# Shaping a minibinder against 40S ribosomal protein S4

The site on eukaryotic 40S ribosomal protein S4 poses a mixed chemical problem. Exposed hydrophobic side chains lie among lysines, arginines and acidic residues, so a binder has to cover nonpolar surface while leaving the neighboring charges with either partners or water.

Target sequence: MARGPKKHLKRLAAPNHWMLDKLSGKWAPRPTSGPHKLRESLPLILCLRNRLKYALTKKEVTLILMQRLVKVDGKVRTDPNYPAGFMDVITIDKTKENFRLLYDPKGRFTLQRITPEEAKFKLARVVKVESGNQGIPYVHTDDGRTIRYPDPAIKIHDTVKIDIESGKITAFIPFDINNLCMIVGGHNLGRVGAINNRERHAGSFDIVHITDSAGNQFATRLSNVFVIGKSSQTFVSLPAGKGVRRSRIDERNAALKKKGEKITEAH

The binder is a 71-residue miniprotein with three helices.

Starting sequence: PVKSREEHIRYFAAMVRARARGGSDDDPDFIFARAELRAFLRAQLAEIGLDSDDDESDDDRRKIEDFVRRN

This is the structural model for those sequences.
Amino acid sequence: MARGPKKHLKRLAAPNHWMLDKLSGKWAPRPTSGPHKLRESLPLILCLRNRLKYALTKKEVTLILMQRLVKVDGKVRTDPNYPAGFMDVITIDKTKENFRLLYDPKGRFTLQRITPEEAKFKLARVVKVESGNQGIPYVHTDDGRTIRYPDPAIKIHDTVKIDIESGKITAFIPFDINNLCMIVGGHNLGRVGAINNRERHAGSFDIVHITDSAGNQFATRLSNVFVIGKSSQTFVSLPAGKGVRRSRIDERNAALKKKGEKITEAH
Amino acid sequence: PVKSREEHIRYFAAMVRARARGGSDDDPDFIFARAELRAFLRAQLAEIGLDSDDDESDDDRRKIEDFVRRN
Repeated sequence: MARGPKKHLKRLAAPNHWMLDKLSGKWAPRPTSGPHKLRESLPLILCLRNRLKYALTKKEVTLILMQRLVKVDGKVRTDPNYPAGFMDVITIDKTKENFRLLYDPKGRFTLQRITPEEAKFKLARVVKVESGNQGIPYVHTDDGRTIRYPDPAIKIHDTVKIDIESGKITAFIPFDINNLCMIVGGHNLGRVGAINNRERHAGSFDIVHITDSAGNQFATRLSNVFVIGKSSQTFVSLPAGKGVRRSRIDERNAALKKKGEKITEAH
Repeated sequence: PVKSREEHIRYFAAMVRARARGGSDDDPDFIFARAELRAFLRAQLAEIGLDSDDDESDDDRRKIEDFVRRN
């Protein structure tokens, strides 16, 4: 072989949304091959060490994972560099914890605590619909799944609800006007709102216009839209902020109000 | 001293309880539970001759796997 796979990732080259301290070393964890692309993933070591803080070093993470205490989408994962990603369900049975990996309103990965019932399913976006050998229909999802005999009504850009244990589609959410979506790329990463309109552009990218619950409007490319609910009803629990970005002024005013309330209560 | 796997799970559960009560990283109960869990993990690594602060080699990974399998 003239060249083997890359084994290292420099810390300065790591995705900004991993929130790594640039002064804490030369290297970042390089995700192994898996269902999510490097820039769309959060390696398990970052989930355990940096987000949950159940460990401080890689060896401690390795020890935890080798004890087979952590599942991603119902399967035990022992690789600290396993690429967990958007909508994945992370389970720790011994502590009775279930998380869904989602974006907060500022586009940072958050492990959203969910109930055991919500942990039984995940959402995935349809990226391809095709006929295979012998005319058997398939859908391919953005988390790397291939599912046979899908409902014929399911189209590209729709979202499917997948039962994690069986791997079967149990429901779907069409990409339609008024349906609720989360943005999974670009400047609006992590924002949530209702789909207003889709602009088709021959020879270019389609643009989708979205209105959040605060009435703010924004636009993004179709490829960044992940439908999460019908009308105003989401299928998954959302992180704090529920996809609505505050301005810096609103954040400062909220922080000052909270500080004022604490001072008043101390009296 | 090295603590059993059951004690390791108890420290995990203590960390979960601290976070479930709305504790922050600055909550004294969470800081204590995390320090106890880390001391437990470091003691297990030291039992097989590994320093938690050093970079993990392929040989280190194998030693950890063998240790977990035996216990």

All structures here are predicted, and every binding outcome is computed from those models rather than measured. Each mutant is built on the current lead and compared with it.

## Helices 1 and 2 and the adjoining loop

Leu41Met, in binder helix 2, is predicted to boost binding greatly and becomes the current lead. Both side chains rest against target Glu60, Leu63 and Ile64, but methionine is unbranched and more flexible, and may fit this surface more comfortably. Binder His8 also trades its hydrogen bond to target Gln67 for packing against Leu63 and Ile64, while binder Arg34 gains a hydrogen bond to the target Lys53 backbone.

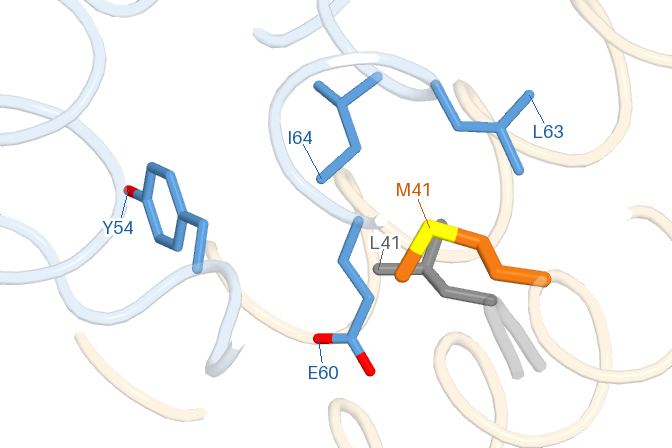
Leu41Met, with the old side chain gray, the new one orange, and target Tyr54, Glu60, Leu63 and Ile64 blue. Throughout, dashed lines are the polar contacts of just the one model drawn; the text follows the consensus of the predictions, so the two can differ.

Ser52Glu, in the loop between helices 2 and 3, leaves the modelled interface about as good as before and is not kept. Serine hydrogen-bonds to target Thr57 and Glu60, whereas glutamate only grazes Thr57. New salt bridges from binder Asp51 and Asp53 to target Lys59 may offset that loss.

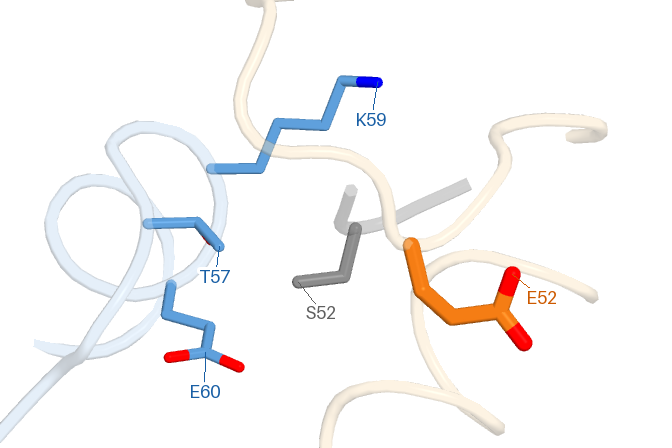
Ser52Glu beside target Thr57, Lys59 and Glu60.

The helix 1 mutant Met15Val underperforms in silico, so methionine stays. Either residue contacts target Tyr54, and the contacts offer no clear explanation. Valine may cover the ring less fully, and its β-branched shape is generally less suited to a helix.

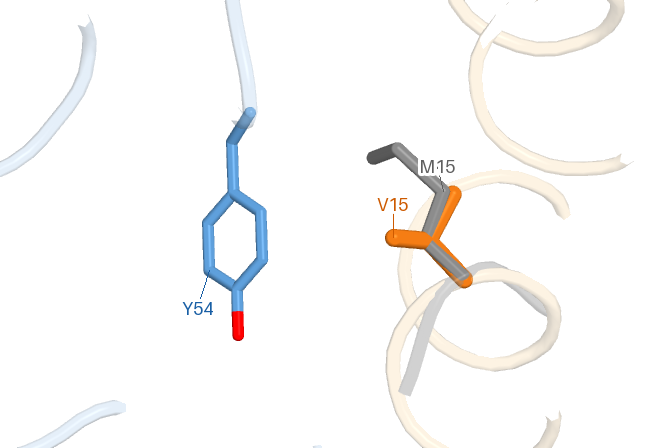
Met15Val next to target Tyr54.

With Met41Gln, predicted binding is essentially unchanged, and the current lead keeps Met41. Glutamine still lies against target Glu60 and Leu63, loses Ile64, and adds a hydrogen bond to the target Tyr54 backbone. The polar gain plausibly balances the lost hydrophobic contact.

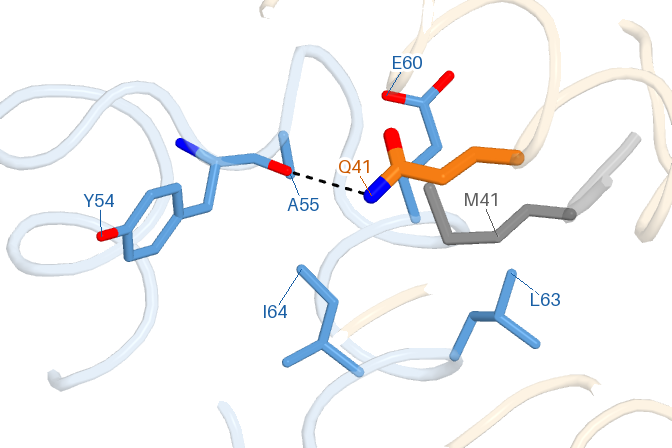
Met41Gln among target Tyr54, Ala55, Glu60, Leu63 and Ile64.

## The acidic loop and its flanking helices

Ala13Thr in helix 1 and Asp54Pro in the loop come together, and the modelled interface improves, making this mutant the current lead. Threonine settles against target Thr95, which alanine scarcely reaches. Proline has no amide hydrogen, and the backbone hydrogen bond from position 54 to target Lys59 disappears. The loop rearranges its bonding, with the backbones of binder Leu50 and Asp53 now engaging that lysine. Neither mutation can be credited alone.

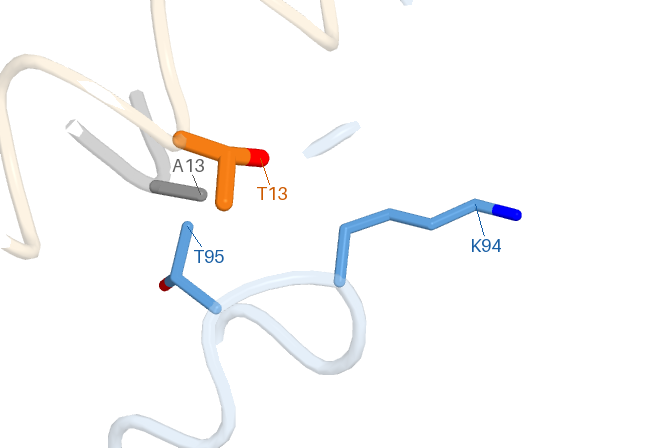
Ala13Thr near target Lys94 and Thr95.

The loop mutant combining Asp51Lys and Pro54Asp outperforms the current lead in silico and replaces it, carrying Thr13 and Met41 along. Asp51 has no stable target contact, while Lys51 hydrogen-bonds to target Lys59 through its backbone. Where proline only brushes Lys59, the restored Asp54 forms a salt bridge with target Arg49, touches Thr57 and hydrogen-bonds to the Lys58 backbone. Binder Asp53 also gains a salt bridge to target Lys59. The pair seems to position the loop's carboxylates better against this basic patch.

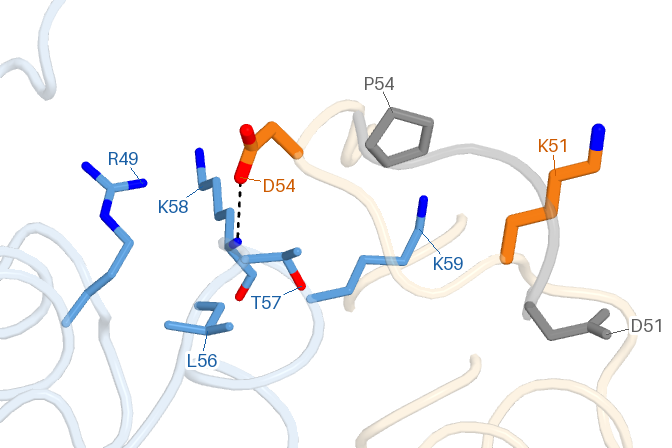
Asp51Lys and Pro54Asp with target Arg49, Leu56, Thr57, Lys58 and Lys59.

## Packing around target Leu63

With Arg34Lys in helix 2 and Ile64Trp in helix 3, the modelled interaction gets much weaker, and both are dropped. Lysine preserves arginine's hydrogen bond to the target Lys53 backbone and its contact with Leu56. Tryptophan keeps target Thr62 and Leu63 but exchanges Met66 for Lys59. Its bulk may disturb the fit of the helices, although the two mutations are not tested separately.

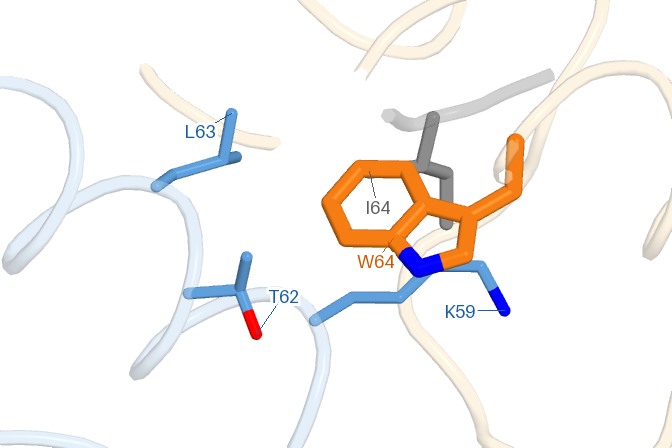
Ile64Trp by target Lys59, Thr62 and Leu63, with the old binder laid onto the new pose.

Leu37Val with Met41Ile, both in helix 2, is predicted to bind far worse and is set aside. Valine loses leucine's marginal contact with target Tyr54. Isoleucine touches the same target residues as methionine, yet binder His8 loses target Leu63 and Ile64, and binder Phe12 loses target Thr95. Two β-branched residues in this helix may alter how helix 1 sits beside it.

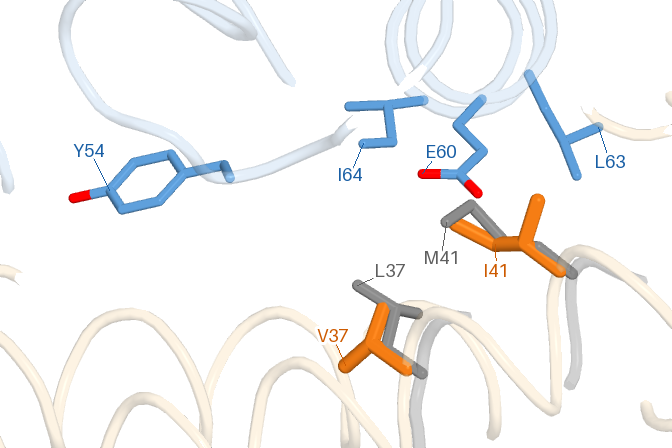
Leu37Val and Met41Ile with target Tyr54, Glu60, Leu63 and Ile64.

Leu45Met, further along helix 2, is predicted to diminish binding, so leucine remains. Methionine retains the contact with target Leu63 and also reaches Lys59. Meanwhile binder Leu50 loses its packing against that lysine, and binder Asp53 loses its backbone hydrogen bond to it. The longer side chain may be intruding on the loop.

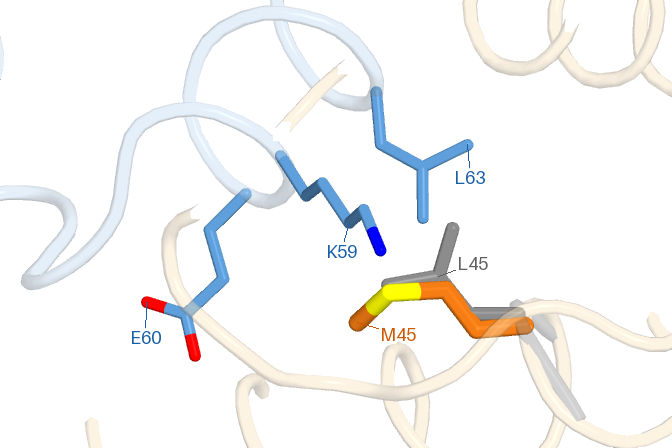
Leu45Met beside target Lys59, Glu60 and Leu63.

## The charged rim

When Arg5Asp in helix 1 accompanies Asp53Glu in the loop, the modelled interface deteriorates sharply, and the current lead stands. Arg5 lies along target Gln67 and hydrogen-bonds to its backbone, whereas Asp5 bonds to Gln67 only through its own backbone. Glu53 keeps both the salt bridge and the backbone pairing with target Lys59. Binder Phe12 and Val16 lose some packing, which suggests a shift in helix 1, though either mutation could contribute.

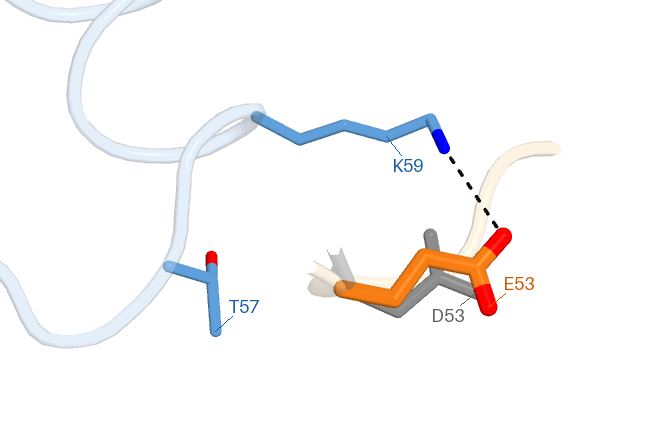
Asp53Glu next to target Thr57 and Lys59.

The mutant carrying Arg19Phe in helix 1 and Arg61Gln in helix 3 underperforms by a wide margin in silico and is discarded. Arg19 donates a hydrogen bond to the target Leu52 backbone, which phenylalanine's side chain cannot do, and the ring merely skims target Lys96 and Ile114. Arg61 rests on target Met66 and Pro80 and pairs with Asp79, while the shorter, neutral glutamine finds no lasting partner. Both arginines seem useful for combining reach with a polar tip, but their separate shares are unknown.

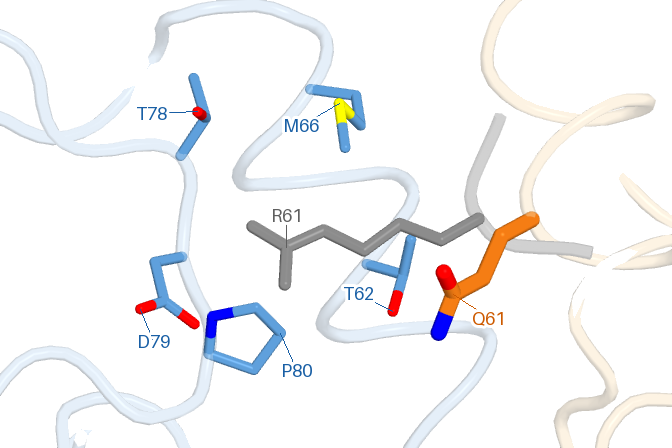
Arg61Gln with target Thr62, Met66, Thr78, Asp79 and Pro80.

Glu56His in the loop and Asp60Asn in helix 3 make the modelled interaction far weaker, and neither is kept. Glu56 lies against target Lys58, Lys59 and Thr62 and hydrogen-bonds to the threonine; histidine instead touches the target's own His8. Asparagine loses aspartate's salt bridge to target Lys59 and hardly meets it. Removing two negative charges beside these lysines is a likely cause, and the salt bridge from binder Asp54 to target Arg49 also disappears.

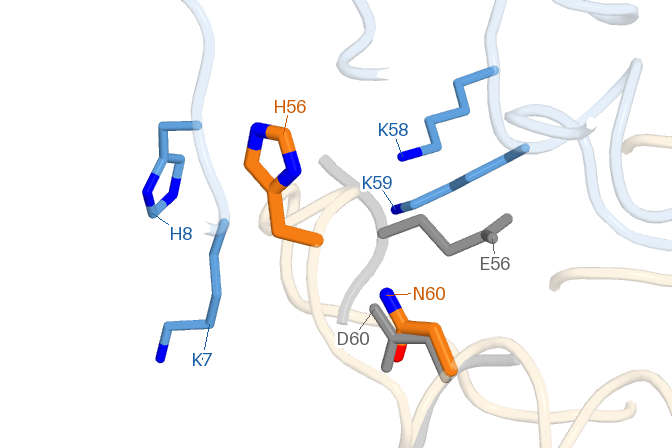
Glu56His and Asp60Asn with target Lys7, His8, Lys58 and Lys59, the old binder laid onto the new pose.

## The helical face and its edges

Met41Trp in helix 2 plus Asp53Tyr in the loop is predicted to diminish binding severely, leaving the current lead in place. Tryptophan keeps methionine's packing partners and adds a hydrogen bond to the target Tyr54 backbone, but binder Arg5 loses target Gln67 and binder His8 loses target Leu63. Tyrosine gives up aspartate's salt bridge and backbone pairing with target Lys59, and only grazes Thr57. Crowding at the center, a loosened loop, or both could be responsible.

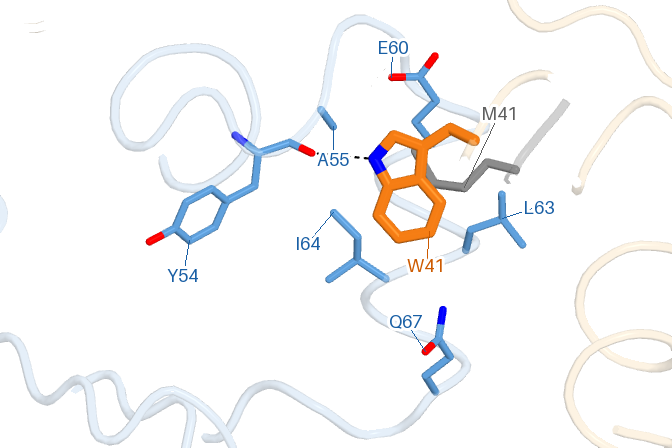
Met41Trp among target Tyr54, Ala55, Glu60, Leu63, Ile64 and Gln67.

Arg34Ala, in helix 2, performs on a par with the current lead in silico and is not adopted. Alanine loses both the hydrogen bond to the target Lys53 backbone and the contact with Leu56. Those interactions may be dispensable, or new packing by binder Thr13 and Val16 may compensate.

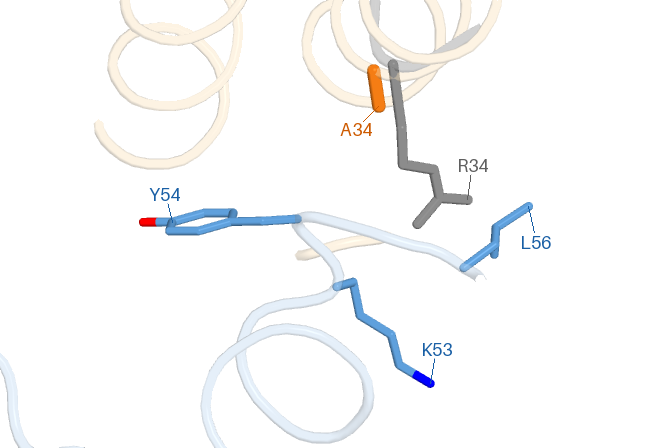
Arg34Ala near target Lys53, Tyr54 and Leu56.

The combination of Ile9Met in helix 1 and Val68Ser in helix 3 is predicted to bind worse and is not carried forward. Methionine meets target Leu69 and Lys94, as isoleucine does. Serine retains valine's contact with target Met66 but loses Gln67, and binder Ile64 parts from target Met66. Thinner hydrophobic cover from helix 3 is a plausible cause, though an effect of Met9 cannot be excluded.

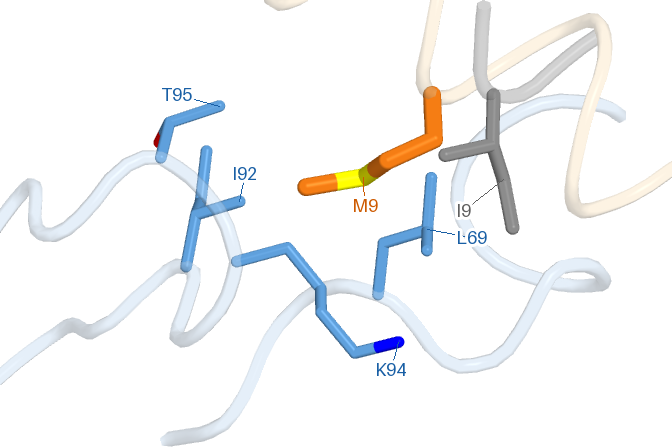
Ile9Met with target Leu69, Ile92, Lys94 and Thr95.

## The whole interface

The best design of the series differs from the start by Ala13Thr, Leu41Met and Asp51Lys, with Asp54 back in place. It is predicted to bind far better than the starting design, and its interface is modelled with confidence.

Final sequence: PVKSREEHIRYFTAMVRARARGGSDDDPDFIFARAELRAFMRAQLAEIGLKSDDDESDDDRRKIEDFVRRN

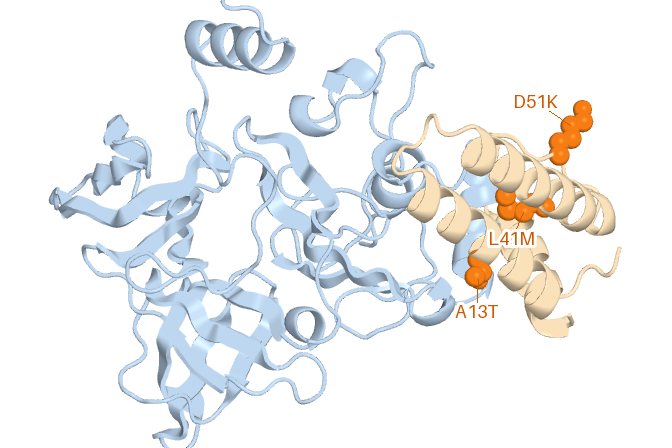
The final complex, with the target pale blue, the binder pale orange, and the side chains that differ from the start as orange spheres.

The predictions favor a snug, largely hydrophobic center. Binder position 41, facing target Glu60, Leu63 and Ile64, does best with a flexible, unbranched side chain, either methionine or glutamine. Around it, binder Phe12, Met15 and Val16 cover target Tyr54, binder Leu45 meets target Leu63, and binder Ile64 and Val68 cover target Met66. Methionine is preferred to valine at 15, and leucine to methionine at 45.

At the rim, the models favor acidic binder residues at 53, 54, 56 and 60, facing target Arg49, Lys58 and Lys59. They also support keeping binder Arg5, Arg19 and Arg61, which reach target backbone groups or Asp79, although this evidence on charges comes from paired mutations. Binder positions 34 and 52 appear more forgiving, accepting alanine and glutamate respectively.

The predictions discourage stripping charge from the acidic patch or replacing the arginines at 5, 19 and 61. With the same caution about paired mutations, they also disfavor tryptophan at binder 41 or 64, β-branching at 37 and 41, and a small polar residue at 68.